# Side-chain replacements in a nanobody directed at a Methanocella protein

Target, a dinitrogenase iron-molybdenum cofactor biosynthesis domain-containing protein from Methanocella (possibly one domain of it): MVKVAVPIESANGMLSELNDHFGMAEDFAVFEYDHGEISDLRFMHNDQEKPEPKTNAQFLADEGVKIVLAGFIGPHMLTVLLGEGIRVFKGAAGTLEDVLEDFKADMLTEVHTPGEMLD

Starting nanobody: EVQLVESGGGLVQAGESLRLSCAASGSITSSALYGWYRQPPGKQREGVAAINGRDRPTYAESVKGRFAISKANAKNTVYLQMNSLRPEDTAVYYCKVSDRGRSYWGQGTQVTVSS

Predicted structure:
Amino acid sequence: MVKVAVPIESANGMLSELNDHFGMAEDFAVFEYDHGEISDLRFMHNDQEKPEPKTNAQFLADEGVKIVLAGFIGPHMLTVLLGEGIRVFKGAAGTLEDVLEDFKADMLTEVHTPGEMLD
Amino acid sequence: EVQLVESGGGLVQAGESLRLSCAASGSITSSALYGWYRQPPGKQREGVAAINGRDRPTYAESVKGRFAISKANAKNTVYLQMNSLRPEDTAVYYCKVSDRGRSYWGQGTQVTVSS
Repeated sequence: MVKVAVPIESANGMLSELNDHFGMAEDFAVFEYDHGEISDLRFMHNDQEKPEPKTNAQFLADEGVKIVLAGFIGPHMLTVLLGEGIRVFKGAAGTLEDVLEDFKADMLTEVHTPGEMLD
Repeated sequence: EVQLVESGGGLVQAGESLRLSCAASGSITSSALYGWYRQPPGKQREGVAAINGRDRPTYAESVKGRFAISKANAKNTVYLQMNSLRPEDTAVYYCKVSDRGRSYWGQGTQVTVSS
């Protein structure tokens, strides 16, 4: 089992909409994934109002996340996530259900280096 | 600028059906996500159904099997067929389009389901 995170606009179950801006997202869908099975779905908030907030990469790393599914992610944030040992898949879009179905169908693209982020 | 206009709301009895329409104007890509949200009296707005650019629908659990979302691509129009309506479906229903990182909302249409 591996812990996966998806940046969302706000929690709305499987209707939660992907947030295209990973670095600006405050909410995440977080779940366990094993051979196409999803379990333990929860919604987490990275509080940016406290005096020394965590970056989203630090927040997810501290929660034990190993995979991020994103629409767009900038080269700097990608570098930080990869440095934390977090695998990143791009090309996510739509609702959380859409993202999960695309991930299970191997329709998302894993990004291994910042150079694969065509700007 | 994208503008959304909902129609088809009204007062019905429990067990009846309604069909909502949302016509979108302006430039919208084929990858846009169309959705229906509702705000029950005194409650927060909640998602009901969405349909992506590949015609894949997503539903809230409370409406699955009773509601069906569809769209007419040539008309930039999304529909919500609401069957077996219940008093708890009473709400203002809003159309939403998410396209290229921007969201647009309609002004809402009232649906009232009496027992």

The site was strongly acidic. It spanned target loops bearing E9, M14, L15, E17, G94 and T95, and a helix bearing E97, D98 and D102. Nanobody residues are numbered sequentially, without an antibody scheme.

All structures, and every gain or loss reported here, are computational estimates rather than measurements. Each candidate was made from and compared with the current lead, initially the starting nanobody.

## 1. Positions 50, 58 and 59

The first candidate combined A50->I, T58->P and Y59->I in CDR2. T58 had packed against target M14, L15, T95 and E97 and hydrogen-bonded to T95. A50 had grazed target L15 and T95, and Y59 only L15.

Predicted binding diminished sharply, and no reliable pose emerged. Proline lacks threonine's hydroxyl and constrains the backbone, a plausible cause, although the three effects could not be separated.

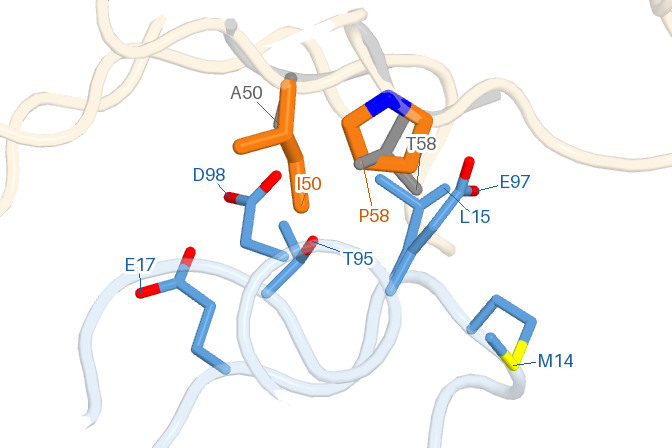
T58->P and A50->I overlaid on the earlier pose near target M14, L15, T95 and E97, with old side chains gray, new ones orange and target residues blue. These views use one predicted model apiece and draw its polar contacts as dashes; some don't hold up in repeat predictions, and the text doesn't count them.

## 2. Positions 52, 58 and 96

N52->R, T58->R and K96->Y were made together. N52 had hydrogen-bonded to target D98, T58 had nestled among M14, L15, T95 and E97, and K96 in CDR3 had formed salt bridges with E9 and E17.

This candidate underperformed badly in silico and could not be placed with confidence. Tyrosine cannot form salt bridges, and the arginines may have been too long for their positions.

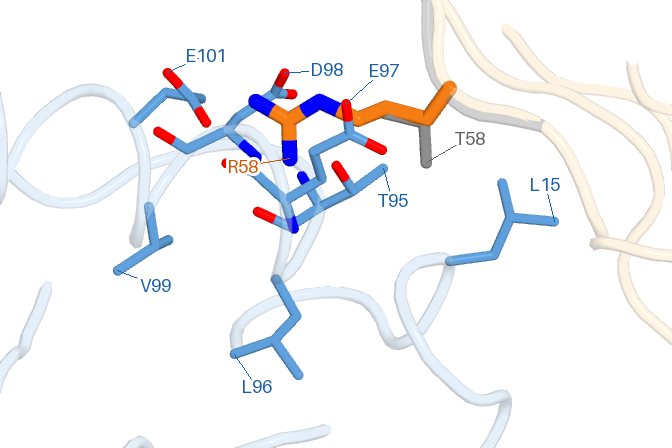
T58->R overlaid on the earlier pose near target L15, T95 and E97.

## 3. Positions 56, 58 and 103

The replacements were R56->N, T58->Y and S103->R. R56 had bonded to the backbone of target D98 and paired with D102. T58 had lain against target L15 and T95, while S103 had only brushed E9.

By the model, binding became far less likely, and the pose was unresolved. Lost charge at 56 or added bulk at 58 could each have contributed.

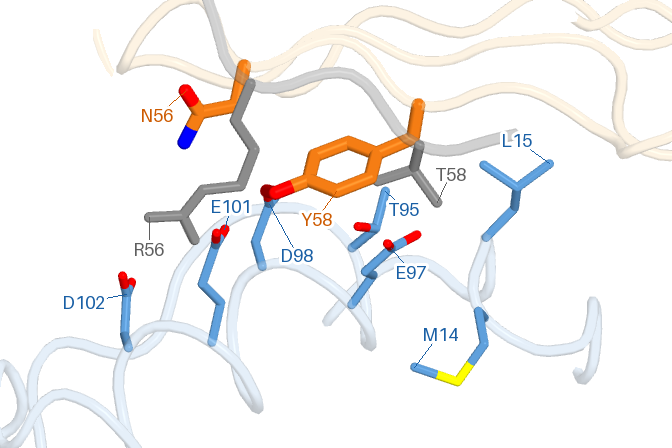
T58->Y and R56->N near target L15, T95, D98 and D102.

## 4. Position 33, histidine

L33->H changed a CDR1 leucine that had packed against target E17, G94 and T95.

The replacement was predicted to diminish binding greatly, leaving no dependable pose. A flat, polar ring probably fitted this surface less well than branched leucine.

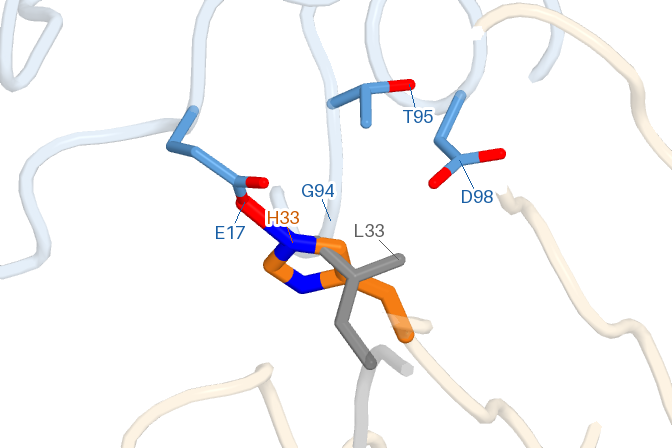
L33->H near target E17, G94 and T95.

## 5. Position 33, tyrosine

L33->Y put a larger aromatic residue in place of the leucine resting on target E17, G94 and T95.

It underperformed by a wide margin in silico, with no trustworthy placement. The space beside the target backbone at G94 may have been too shallow for the ring.

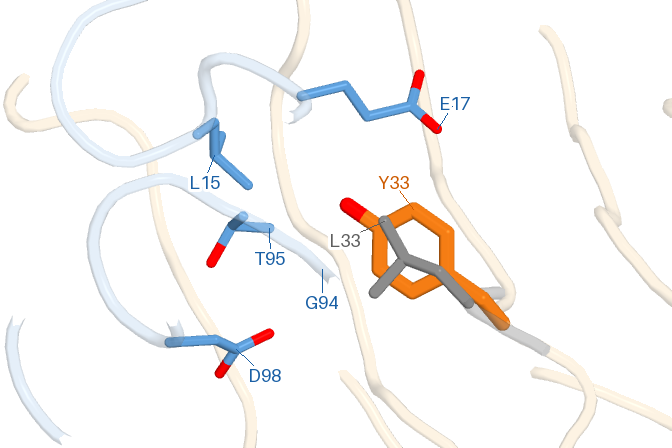
L33->Y near target L15, E17, G94 and T95.

## 6. Position 56

R56->T shortened the side chain that had reached target D102 and the D98 backbone.

The model judged this candidate much less likely to bind and settled on no pose. Short, neutral threonine cannot form a salt bridge, which suggests that arginine's charge and reach mattered at the acidic helix.

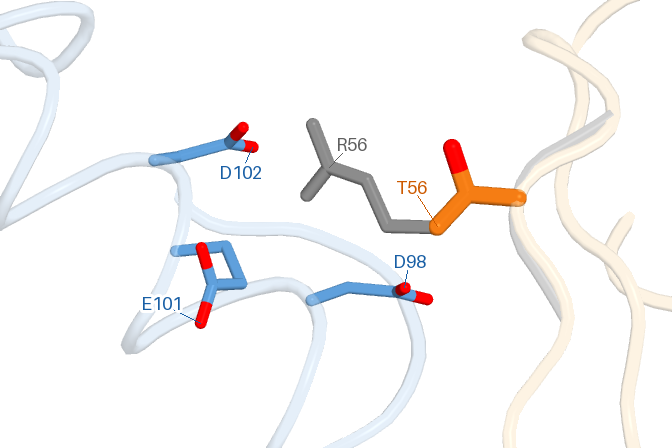
R56->T overlaid on the earlier pose near target D98, E101 and D102.

## 7. Position 33, glycine

L33->G removed the side chain covering target E17, G94 and T95.

Predicted binding fell steeply, and the binding mode was uncertain. Glycine cannot crowd the site, so this result pointed to a need for leucine's packing, although added loop flexibility may also have contributed.

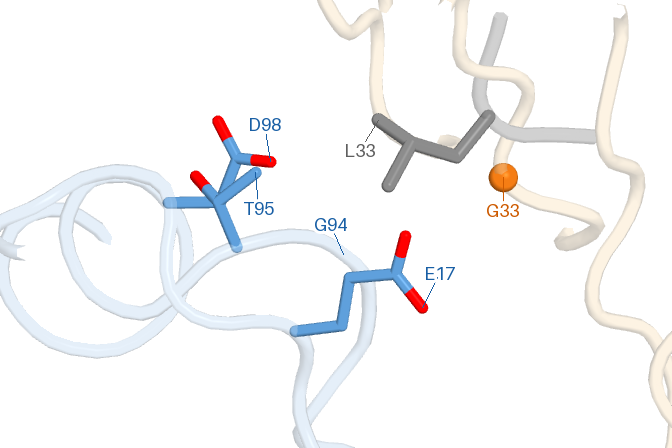
L33->G near target E17, G94 and T95.

## 8. Positions 33, 54 and 98

This candidate carried L33->K, R54->F and S98->K. L33 had packed on target E17, G94 and T95, R54 had formed a salt bridge with D102, and S98 had hydrogen-bonded to E17.

It strongly underperformed in silico and yielded no credible complex. Losing L33 could have sufficed, given the single replacements there, so little could be inferred about the other two.

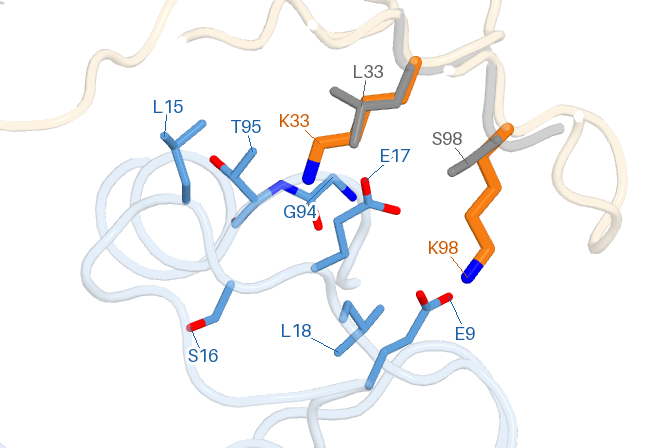
L33->K and S98->K overlaid on the earlier pose near target E9, E17, G94 and T95.

## 9. Position 33, glutamine

L33->Q placed a polar side chain of similar size at the contact with target E17, G94 and T95.

Binding was far less likely by the model, with no well-defined pose. Size alone appeared insufficient, and leucine's nonpolar, branched shape probably mattered too.

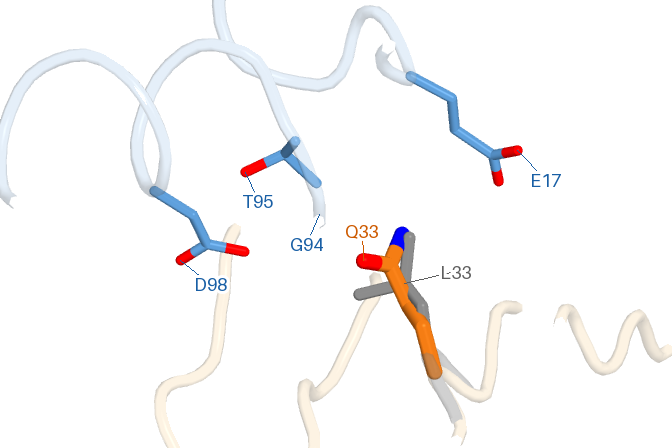
L33->Q near target E17, G94 and T95.

## 10. Position 100

R100->G removed a CDR3 arginine that had made no persistent contact with the target.

The replacement was predicted to boost binding, and this candidate became the current lead. G100 made no persistent contact either, so contacts did not explain the gain. Glycine may have eased a favorable loop conformation.

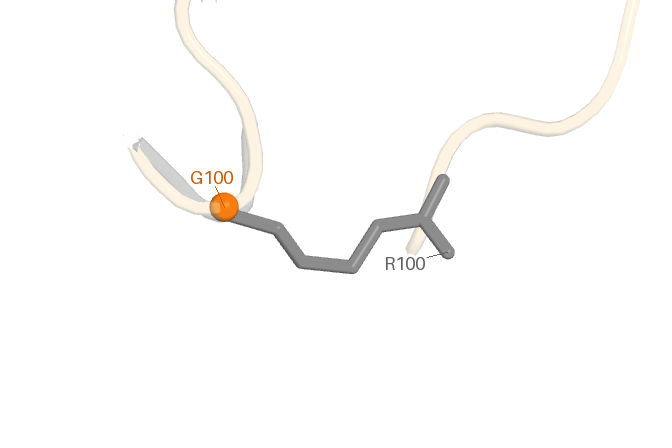
R100->G, with no target residue close enough to be drawn.

## 11. Positions 52, 54 and 57

N52->I, R54->N and P57->K altered CDR2. N52 had hydrogen-bonded to target D98, R54 had paired with D102, and P57 had skimmed E97.

Against the current lead, predicted binding diminished severely and no pose was convincing. Isoleucine offers no side-chain hydrogen bond and asparagine no charge, which probably loosened the hold on the helix.

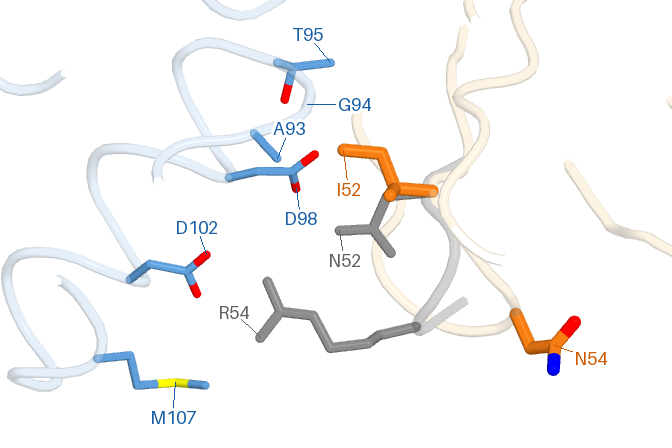
N52->I and R54->N overlaid on the earlier pose near target D98 and D102.

## 12. Positions 57, 59 and 96

P57->R and Y59->W changed residues in marginal contact with target E97 and L15, respectively. The accompanying K96->R changed the lysine bridging target E9 and E17.

The combination underperformed heavily in silico, without a reliable pose. Position 96 stayed positive, so arginine's different geometry, the lost proline or the bulkier tryptophan may have been responsible.

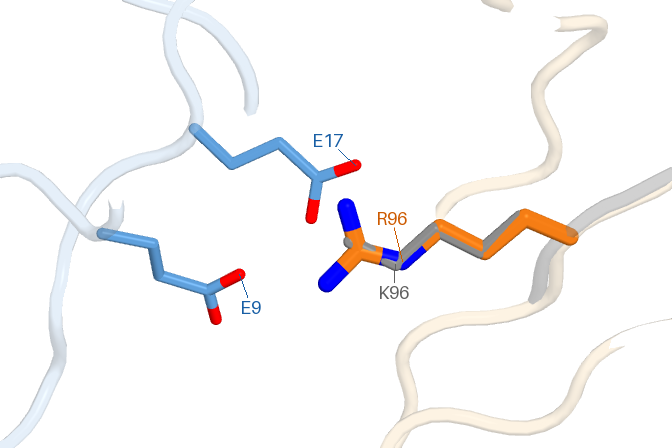
K96->R overlaid on the earlier pose near target E9 and E17.

## 13. Positions 33, 54 and 101

L33->R, R54->P and G101->S came together. L33 had lain on target E17, G94 and T95, R54 had paired with D102, and G101 had grazed D20.

The model rated binding much less likely and placed the nanobody differently. R33 packed against target A93, G94 and D98 and formed salt bridges with D98 and D102. P54 had no lasting contact, and S101 brushed target N12, L15, E17 and T95. The new salt bridges apparently did not compensate for losing the original arrangement.

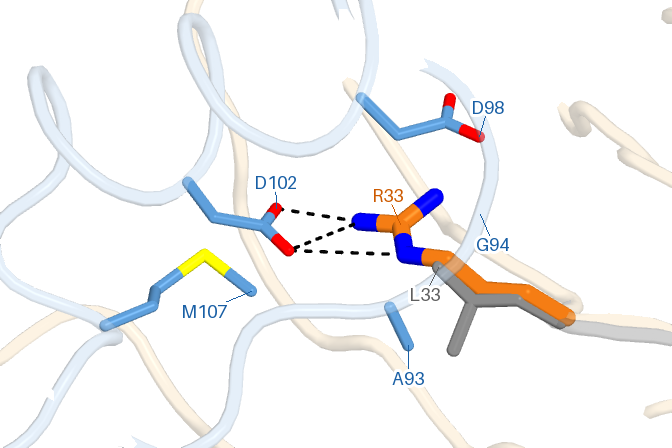
L33->R near target A93, G94, D98 and D102, with the old binder overlaid on the new pose.

## 14. Position 103

S103->A removed the hydroxyl from a CDR3 serine at the fringe of target E9.

This candidate underperformed in silico, though less drastically than the earlier losses. A103 made no consistent contact. A weak polar interaction may have been lost, but so faint a contact explained little.

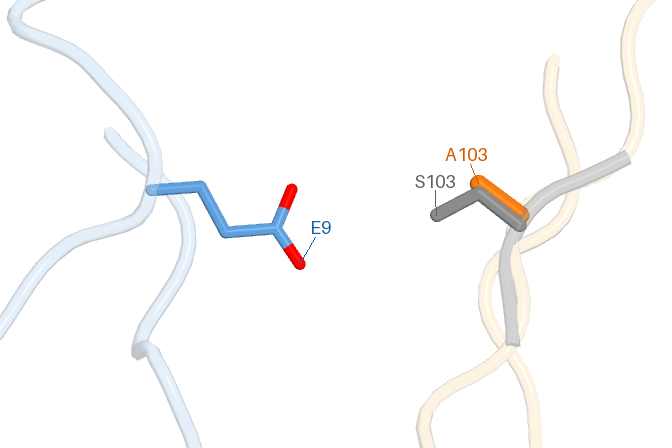
S103->A near target E9.

## 15. Positions 29, 34 and 98

T29->S and Y34->R changed CDR1 residues without stable target contacts. Alongside them, S98->K replaced the serine hydrogen-bonded to target E17.

Together they were predicted to boost binding, giving a new current lead that retained G100. K98 packed against target E9, formed a salt bridge with it and hydrogen-bonded to the L18 backbone. S29 and R34 still had no stable contact. Lysine's reach into the acidic loop was a plausible reason for the gain, but no candidate isolated it.

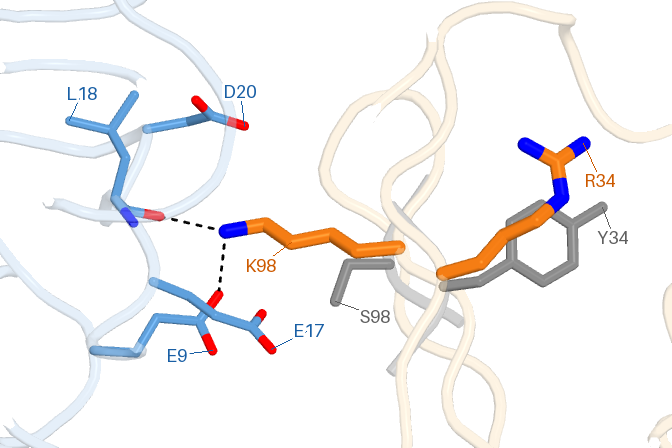
S98->K and Y34->R with target E9, E17, L18 and D20.

## 16. Positions 33, 52 and 98

The replacements were L33->H, N52->H and K98->Y. L33 had packed on target E17, G94 and T95, N52 had bonded to D98, and K98 had engaged E9 and the L18 backbone.

Predicted binding dropped far below that of the current lead, and no firm pose was found. L33->H had already been damaging alone, and tyrosine at 98 could not keep the salt bridge.

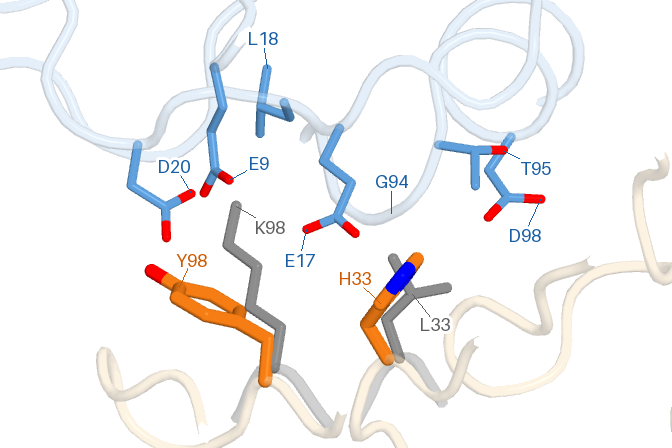
K98->Y and L33->H overlaid on the earlier pose near target E9, E17, L18, G94 and T95.

## What the predictions favor at this site

The best design was candidate 15, carrying T29->S, Y34->R, S98->K and R100->G. It far outperformed the starting nanobody in silico, although its modelled interface was only moderately certain.

Final nanobody: EVQLVESGGGLVQAGESLRLSCAASGSISSSALRGWYRQPPGKQREGVAAINGRDRPTYAESVKGRFAISKANAKNTVYLQMNSLRPEDTAVYYCKVKDGGRSYWGQGTQVTVSS

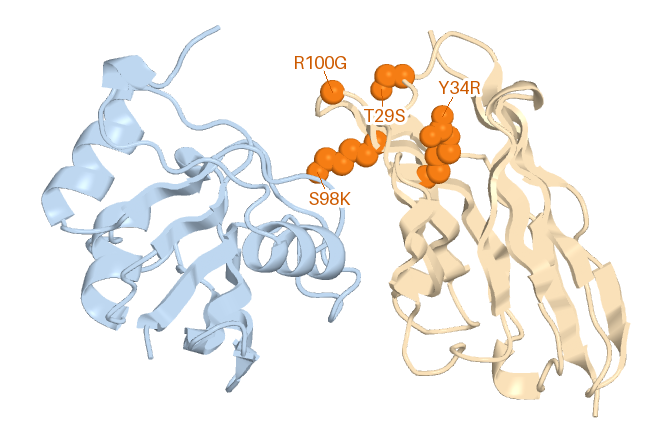
The final complex, with the target pale blue, the nanobody pale orange and side chains differing from the start as orange spheres.

The predictions favored nonpolar packing flanked by positive charges. Nanobody L33 covered target E17, G94 and T95, and every alternative tested alone fared much worse. Small, hydroxyl-bearing T58 fitted among target M14, L15, T95 and E97, although it was only changed in combinations.

At the acidic helix, nanobody R56 paired with target D98 and D102, R54 paired with D102, and N52 hydrogen-bonded to D98. Of these, only R56 was tested alone. At the acidic loop, nanobody K96 bridged target E9 and E17, K98 engaged E9 and the L18 backbone, and framework Y37 hydrogen-bonded to E17. In CDR3, glycine was preferred to arginine at 100, and serine to alanine at 103.

The predictions argue against replacing L33, shortening R56 to a neutral residue or, more tentatively, putting proline or bulky residues at 58. They also discourage adding positive charge indiscriminately: it appeared to suit this target where it reached a carboxylate while leaving the central packing intact.